# Reshaping a minibinder against a DUF4258 protein

The binder covers a surface of helices and strands on a DUF4258 domain-containing protein from Brevundimonas. One part offers a strand edge with aromatic side chains and nearby acidic groups, while another presents a tryptophan among charged helical residues.

Target sequence: MKDGSWNRWALAVLSTYQYDRRMAEKPRQNVVDLGLVRETGRLAQLVREIAADTEKVFFTDHAVRRMWERGISDAEVYKVLRLGHIHGQPWIEDGGDKACKVVMPRRGERTTGVITIIVEPDGELVIKTVEWED

Starting minibinder, 82 residues: DKKLPKLSDAQKAGKKAEAKAVLVAELKKAGLTVKESDITASVIRIRDGDKSSYGVNLIVNNLKDADAIKKVYAVLEEMSKQ

This is the structural model for those sequences.
């Protein structure tokens, strides 16, 4: 009976950049909390602050898969979180954490949307998915 | 489980190089030759429920056609299961 050493590496795998940027995923419906609407400014600032440290940003397998399908890099996700703004209204995910969609409009380019869970006690973001905003 | 140990720059570089080498070999088996210089690798943090781990996000640049893109995607998909 031996104690293992370190984390096993999972190969998170990626999309090509040559081209496949036309697939889209529709967002899930969530319950809107009016108190969360009033928090949008605070949440936007919190997302920016957490995303300044990539070691506080975690990706789900689902998010990575969507990044592959859409040709969206992890570098682009960090950029959206740091420079974007909350699109629409925040909501509460199962388990009680707040979530939001962050977008960064770009001149002459498609807009990337990042859906993130905000784990406030740990100061972490968990990227749930990415999408193209038209 | 949520607290991953920090990786040194040397550890990250080693994992990226390993992942690139595996991808090149698997693509060659699939009939596609890709230079390591065309592969961008970055270490990312992955969350699955209450567990966290490191992964290597791999991007293959300079692909010439849709068939090459499909092969890369299929190989990356298979690698992610291991």
């Amino acid at each position: 009976m031996k104690d293992g050493s370190w984390n096993r590496w999972a190969l998170a795998v990626l999309s090509t950049y040559q081209y496949d940027r036309r697939m889209a995923e529709k967002p899930r419906q969530n319950v809107v909390d009016l108190g969360l609407v009033r928090e949008t400014g605070r949440l936007a600032q919190l997302v920016r602050e957490i995303a300044a440290d990539t070691e506080k940003v975690f990706f789900t397998d689902h998010a990575v898969r969507r990044m592959w399908e859409r040709g969206i890099s992890d570098a682009e996700v960090y950029k959206v979180l740091r420079l974007g703004h909350i699109h629409g209204q925040p909501w509460i995910e199962d388990g009680g954490d707040k979530a939001c969609k962050v977008v960064m409009p770009r001149r002459g380019e498609r807009t990337t949307g990042v859906i993130t869970i905000i784990v406030e006690p740990d100061g972490e973001l968990v990227i749930k998915t990415v999408e193209w905003e038209d | 489980d949520k607290k991953l140990p920090k990786l040194s720059d040397a550890q990250k570089a080693g994992k990226k190089a390993e992942a690139k080498a595996v991808l090149v070999a698997e693509l060659k088996k699939a009939g596609l030759t890709v230079k390591e210089s065309d592969i961008t690798a970055s270490v990312i943090r992955i969350r699955d429920g209450d567990k966290s781990s490191y992964g290597v996000n791999l991007i293959v640049n300079n692909l010439k056609d849709a068939d090459a893109i499909k092969k890369v995607y299929a190989v990356l998909e298979e690698m992610s299961k291991q």

Nothing here is measured: the structures are computed, and every judgment about binding is inferred from them.

At the start, the binder's first strand pairs with the backbone of target F59, its second strand reaches target A12, S73 and D74, and its second helix lies against target R65, W68 and E69. Each trial makes swaps in the current lead, the best design so far, beginning with the starting one. All swaps are in the binder, and target residues are marked as such.

## The strand edge and nearby loops

Trial 1. What happens with R to P at position 47, in the first strand, and I to R at position 59, in the second?

Result: Predicted affinity is lower, so the starting design stays. R47 pairs with the backbone of target F59 and forms a salt bridge with target E124. Proline, lacking both an amide hydrogen and a charge, loses both links, a plausible cause. Position 59 also moves from target S73 to W68 as the binder resettles.

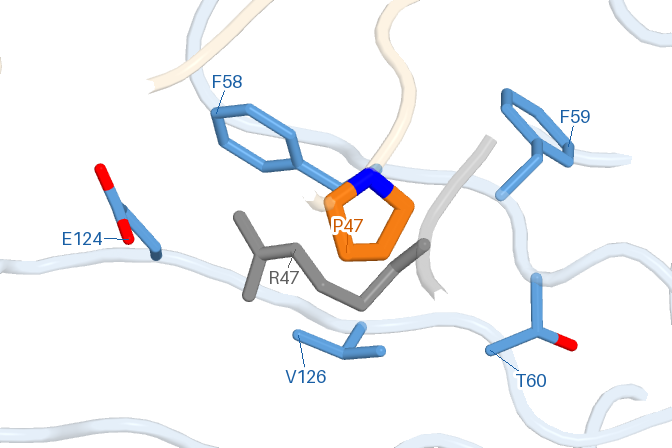
R to P at position 47, with the old side chain gray, the new one orange, and target F58, F59, T60, E124 and V126 blue. Throughout, dashed lines are the polar contacts of just the one model drawn; the text counts only contacts that most of the models share.

Trial 2. How does the design respond to R to E at position 45, in the first strand, and L to E at loop position 63?

Result: It comes out behind in the prediction. E45 keeps the strand pairing but loses arginine's hydrogen bond to the backbone of target E55, and placing one acid beside another may add repulsion. E63 only grazes target S15 and T16.

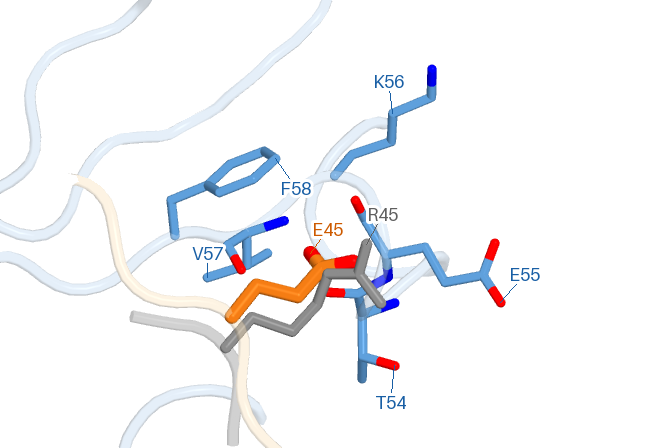
R to E at position 45, with target E55 and F58.

Trial 3. What follows from I to M at position 59, with N to L at position 62 and L to N at position 63 in the loop?

Result: Predicted affinity is about the same, and the swaps are not kept. Flexible M59 still rests on target S73 and also reaches target R8. The new loop residues merely brush the area around target S5.

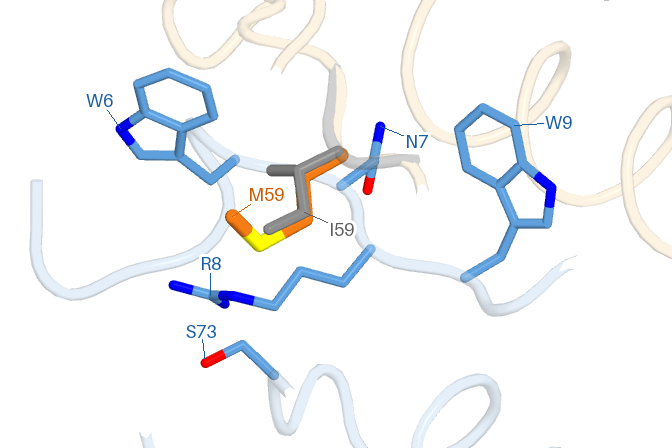
I to M at position 59, with target R8 and S73.

Trial 4. What about L to I at loop position 7 and I to S at position 46, in the first strand?

Result: The pair is predicted to be harmless, and the current lead stays. Position 7 has no lasting contact either way. I46 only skims target F58, F59 and D61, so a small polar replacement probably has little packing to lose.

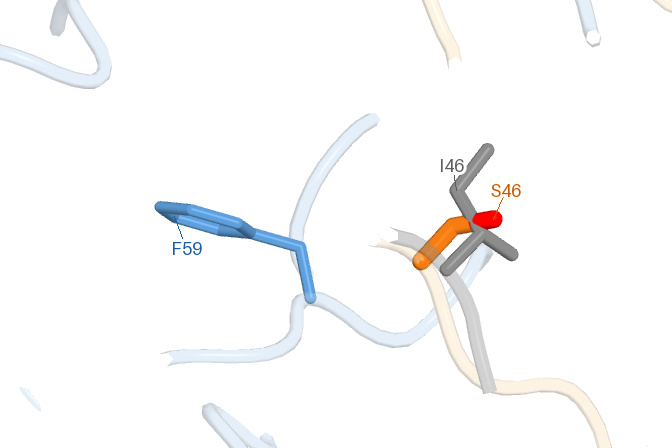
I to S at position 46, with target F59.

## The first helix and the area around target F58

Trial 5. What is the effect of Q to W at position 11 and K to G at position 12, in the first helix, plus R to L at position 47?

Result: Predicted affinity decreases. Leucine keeps the backbone pairing and the nonpolar contact with target F58 and V126, but cannot form the salt bridge to target E124. W11 finds target Y17 as the binder moves. The lost charge may matter, though glycine could also loosen the helix.

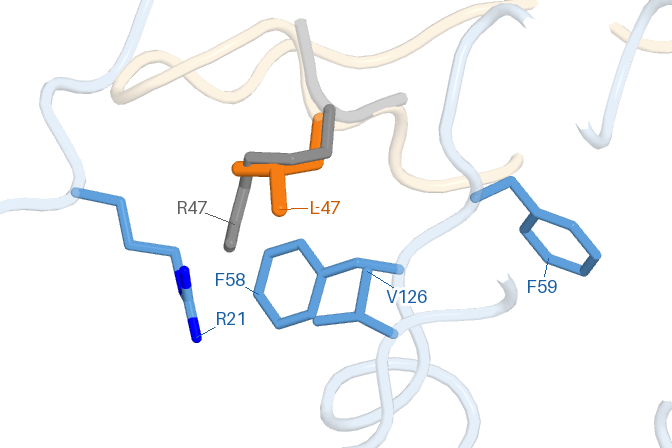
R to L at position 47, with target R21, F58, F59 and V126.

Trial 6. How do Q to R at position 11, K to P at position 12 and S to L at position 52, in the second strand, fare?

Result: Predicted affinity is far lower. L52 stays against target F58 and adds contacts with target Y19 and R21, but the binder shifts and its R47 leaves target F58. The larger leucine may displace that arginine, or proline may disrupt the first helix; the trial cannot separate them.

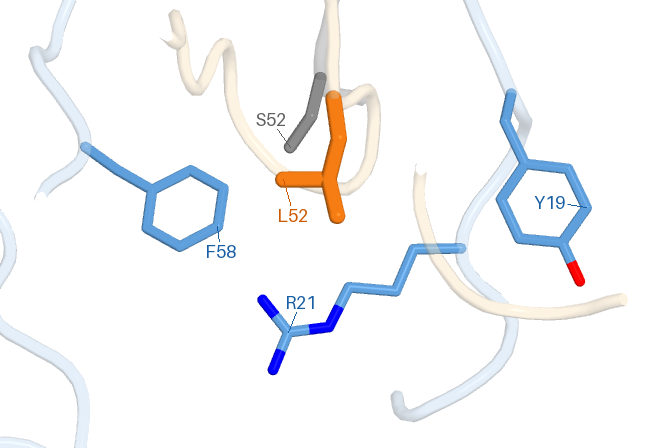
S to L at position 52, with target Y19, R21 and F58.

## The strands and the second helix

Trial 7. What comes of R to K at position 45 and L to F at position 76, in the second helix?

Result: The prediction is about level, and neither swap is kept. Lysine preserves arginine's contacts and forms a salt bridge with target E55, suggesting that either positive residue suits this spot. With the binder repositioned, F76 reaches target N7 and W68 without a net gain.

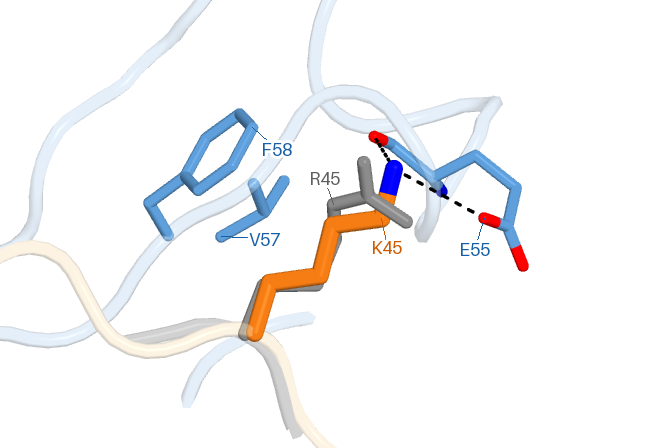
R to K at position 45, with target E55, V57 and F58.

Trial 8. What happens with P to Y at loop position 5 and Y to L at position 54, in the second strand?

Result: Predicted affinity hardly changes, and the current lead stands. Neither position holds a steady contact with the target before or after, which probably explains the tolerance.

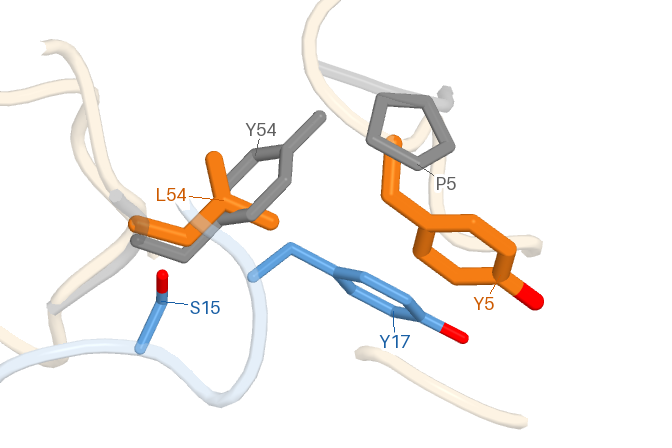
Y to L at position 54 and P to Y at position 5, with target S15 and Y17.

Trial 9. How about I to S at position 59 and S to Q at position 80, in the second helix?

Result: The design draws level in the prediction and is set aside. S59 trades contact with target S73 for a hydrogen bond to the backbone of target R8 and contact with target W9. Q80 stays on target W68, while binder Y73 slips off it. Gains and losses may cancel.

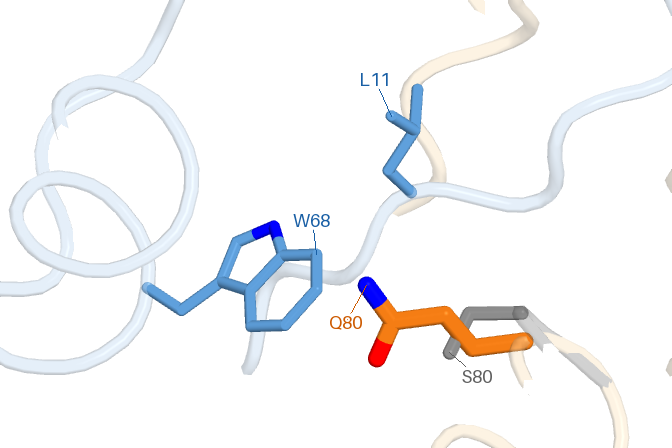
S to Q at position 80, with target L11 and W68.

Trial 10. What do I to Y at position 46 and R to E at position 47 do?

Result: Together they are predicted to be very harmful. Y46 gains packing against target L11, V13 and V64 and a hydrogen bond to target D61. E47 keeps the backbone pairing but loses target F58 and the salt bridge to target E124. Reversing the charge near that acid is a likely cost, though the bulky tyrosine may contribute.

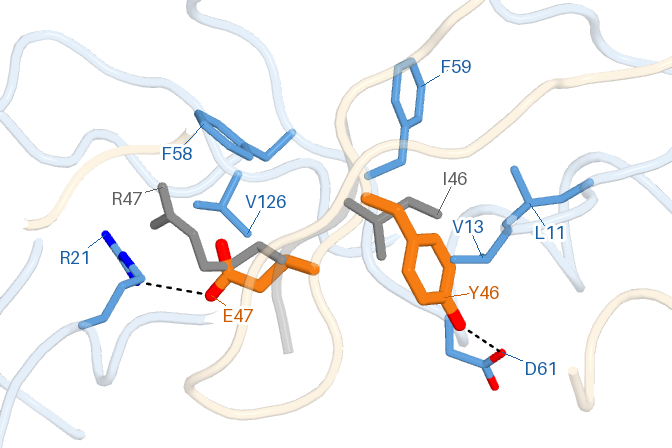
R to E at position 47 and I to Y at position 46, with target L11, F58, F59, D61 and V126.

Trial 11. What follows from P to A at position 5 and S to R at position 80?

Result: Predicted affinity holds steady, so the current lead stays. In a shifted arrangement, R80 remains on target W68 and forms a salt bridge with target D61, but also approaches positive target R65. Attraction and repulsion may offset each other. Position 5 still makes no lasting contact.

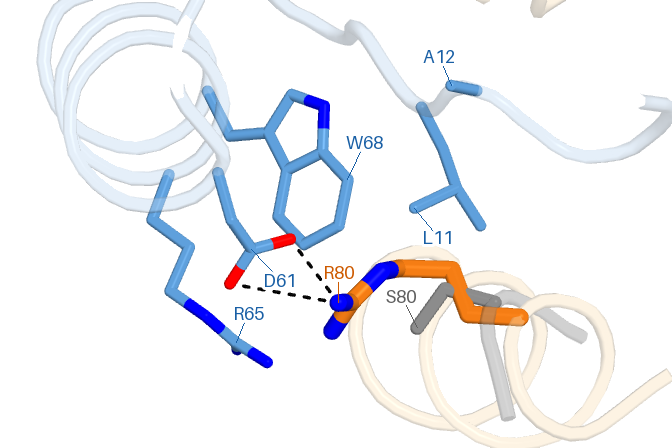
S to R at position 80, with target D61, R65 and W68.

Trial 12. How does the design fare with I to M at position 44, in the first strand, R to M at position 47 and L to M at position 63?

Result: It falls far behind in the prediction. M44 keeps isoleucine's contacts with target F59 and D74, and M63 has no steady partner. M47 retains the packing and adds a backbone bond to target D61, yet loses the salt bridge to target E124. That loss again suggests charge matters, although the contacts do not explain the size of the drop.

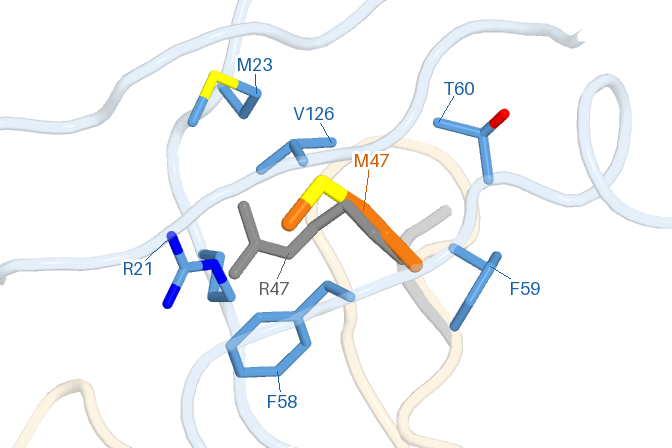
R to M at position 47, with target R21, F58, F59 and V126.

Trial 13. What about L to R at position 58, in the second strand, with L to F at position 76?

Result: These swaps are predicted to be harmless but are not carried forward. As the binder moves, position 58 exchanges a faint touch on target A12 for contact with target W6, and F76 meets target W6 and W68. Extra aromatic contact again brings no evident benefit.

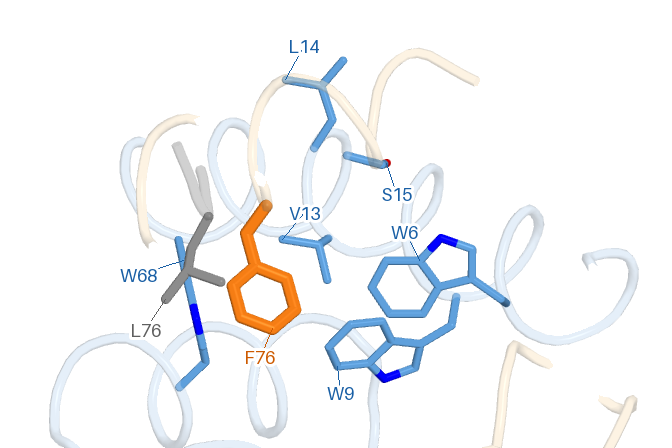
L to F at position 76, with target W6 and W68.

Trial 14. What comes of I to M at position 59 and I to H at position 69, in the second helix?

Result: Predicted affinity is higher, and both swaps enter the current lead. Position 59 goes from resting on target S73 to brushing target G71, while H69 lightly meets target W68, where isoleucine has no steady contact. Such faint contacts do not explain the gain. M59 also appears in the level trial 3, which hints at histidine or the combination without isolating either.

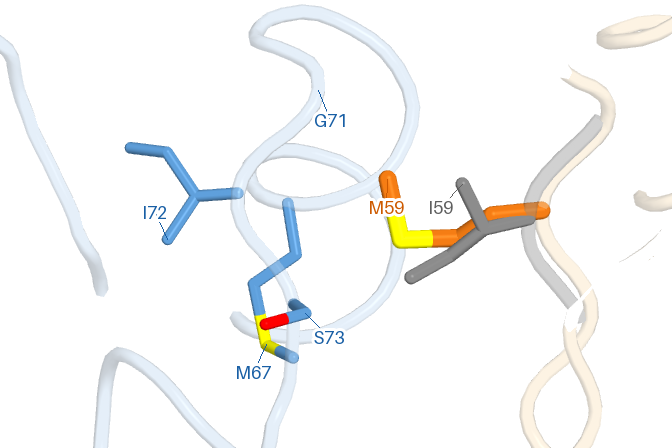
I to M at position 59, with target M67, G71, I72 and S73.

## The N-terminal loop and the areas around target F59 and W68

Trial 15. What happens with P to L at position 5, L to K at position 7 and R to K at position 45?

Result: Predicted affinity is essentially unchanged, and the current lead stays. K45 reproduces the contacts R45 makes in this lead, including a salt bridge to target E55. The binder shifts, position 5 loses target Y17, and K7 engages target D3, S5 and W6, with no overall advantage.

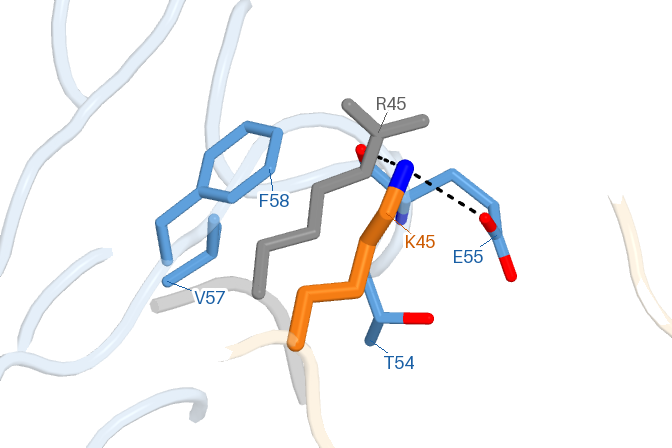
R to K at position 45, with target T54, E55, V57 and F58.

Trial 16. How do L to K at loop position 4 and Y to W at position 73, in the second helix, fare?

Result: They come out even in the prediction and are left behind. W73 covers target W68 and E69 as tyrosine does, so the larger ring seems to add little. K4 settles against target Y17, which leucine only grazes.

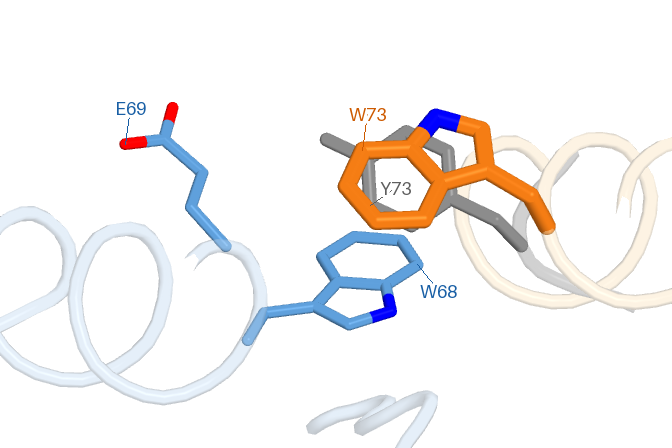
Y to W at position 73, with target W68 and E69.

Trial 17. What is the effect of K to W at loop position 3, N to V at position 57, in the second strand, and S to H at position 80?

Result: The set is predicted to be harmful. Valine lies against target L11 and D74 but cannot replace asparagine's hydrogen bonds to target W68 and D74. The binder also moves, and its E77 loses the salt bridge to target R65. These losses may outweigh W3 meeting target Y19 and H80 bonding to target D61.

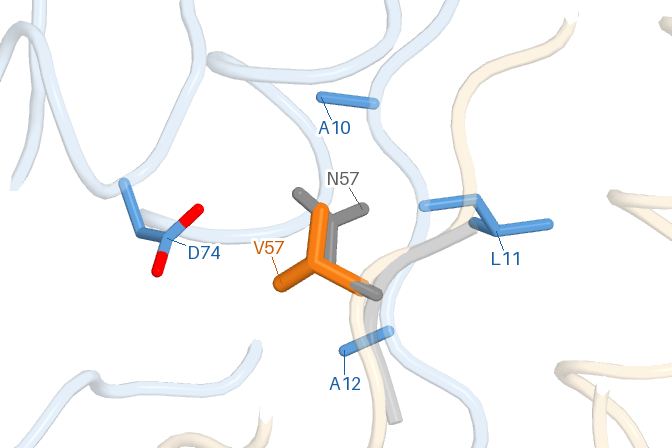
N to V at position 57, with target L11 and D74.

Trial 18. What follows from D to Q at position 1, I to L at position 46 and Y to I at position 73?

Result: Predicted affinity increases, and all three swaps join the current lead. With the binder resettled, L46 sits against target F59, which isoleucine only skims. I73 keeps contact with target W68 and E69, and Q1 has no steady partner. Leucine's different branching may fit the aromatic ring better, but no swap is tested alone.

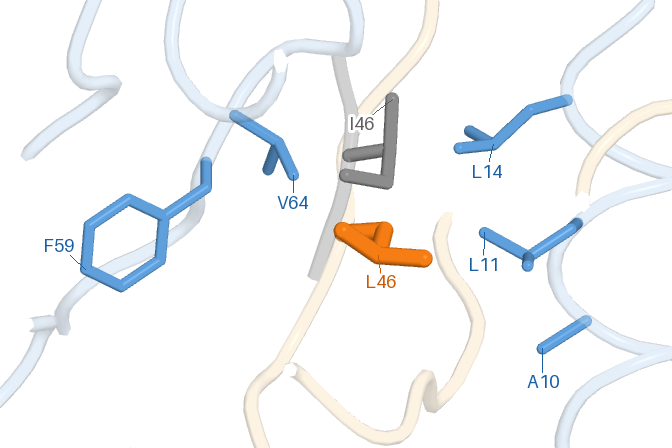
I to L at position 46, with target L11, L14, F59 and V64.

Trial 19. What do K to E at loop position 6, L to N at position 46 and E to Q at position 77, in the second helix, do?

Result: Predicted affinity is lower, and the swaps are dropped. E6 turns a salt bridge with target E55 into a meeting of like charges, and neutral Q77 loses the bridge to target R65. In the shifted complex, N46 trades packing on target F59 for hydrogen bonds to its backbone and to target D61. Any of these changes could contribute.

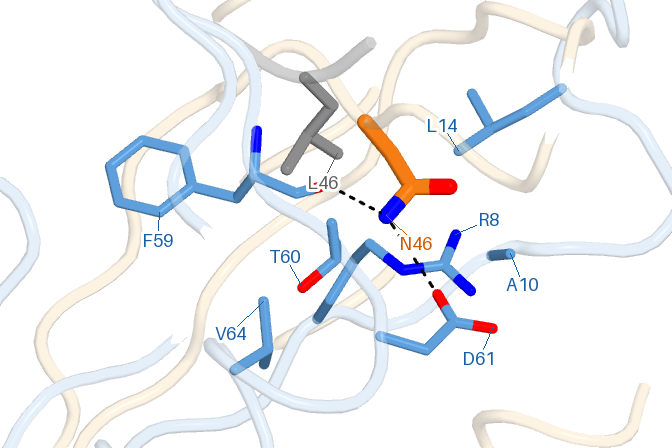
L to N at position 46, with target R8, F59 and D61.

## The interface as a whole

The best design is that of trial 18, far ahead of the start in the prediction and with a confidently modelled interface. It carries Q1, L46, M59, H69 and I73.

Final sequence: QKKLPKLSDAQKAGKKAEAKAVLVAELKKAGLTVKESDITASVIRLRDGDKSSYGVNLMVNNLKDADAHKKVIAVLEEMSKQ

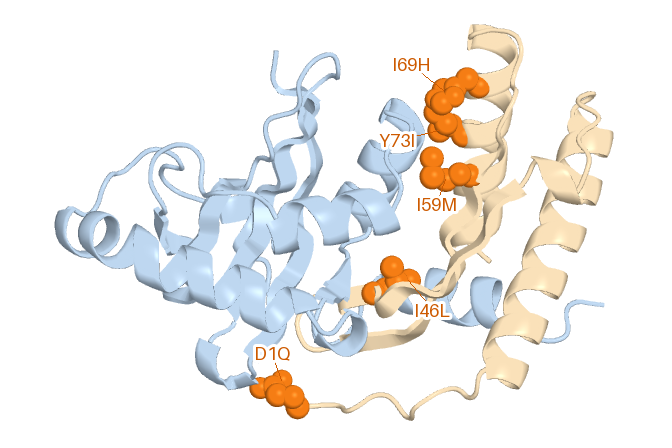
The final complex, with the target pale blue, the binder pale orange and side chains that differ from the start as orange spheres.

The predictions favor a first strand that pairs with target F59 and carries positive side chains toward the neighboring acids. Position 45 accepts R or K beside target E55. At position 47 they favor R, which combines contact with target F58 and V126 with a salt bridge to target E124. Every design replacing it falls behind, though always alongside other swaps. Nonpolar I44 and L46 cover target F59, and small S52 sits by target F58.

Polar S42 and N57 supply hydrogen bonds to target D74, while M59 lies along target G71, I72 and S73. In the second helix, H69 bonds to the backbone of target W68, and I73 and L76 press against that tryptophan, so position 73 need not be aromatic. Binder K6 and E77 add salt bridges to target E55 and R65, respectively.

The predictions argue against acids at positions 6, 45 and 47, against removing the polar links of N57 and E77, and more tentatively against G or P at position 12. They favor keeping matched charges and refining the central fit over simply adding contacts around the rim.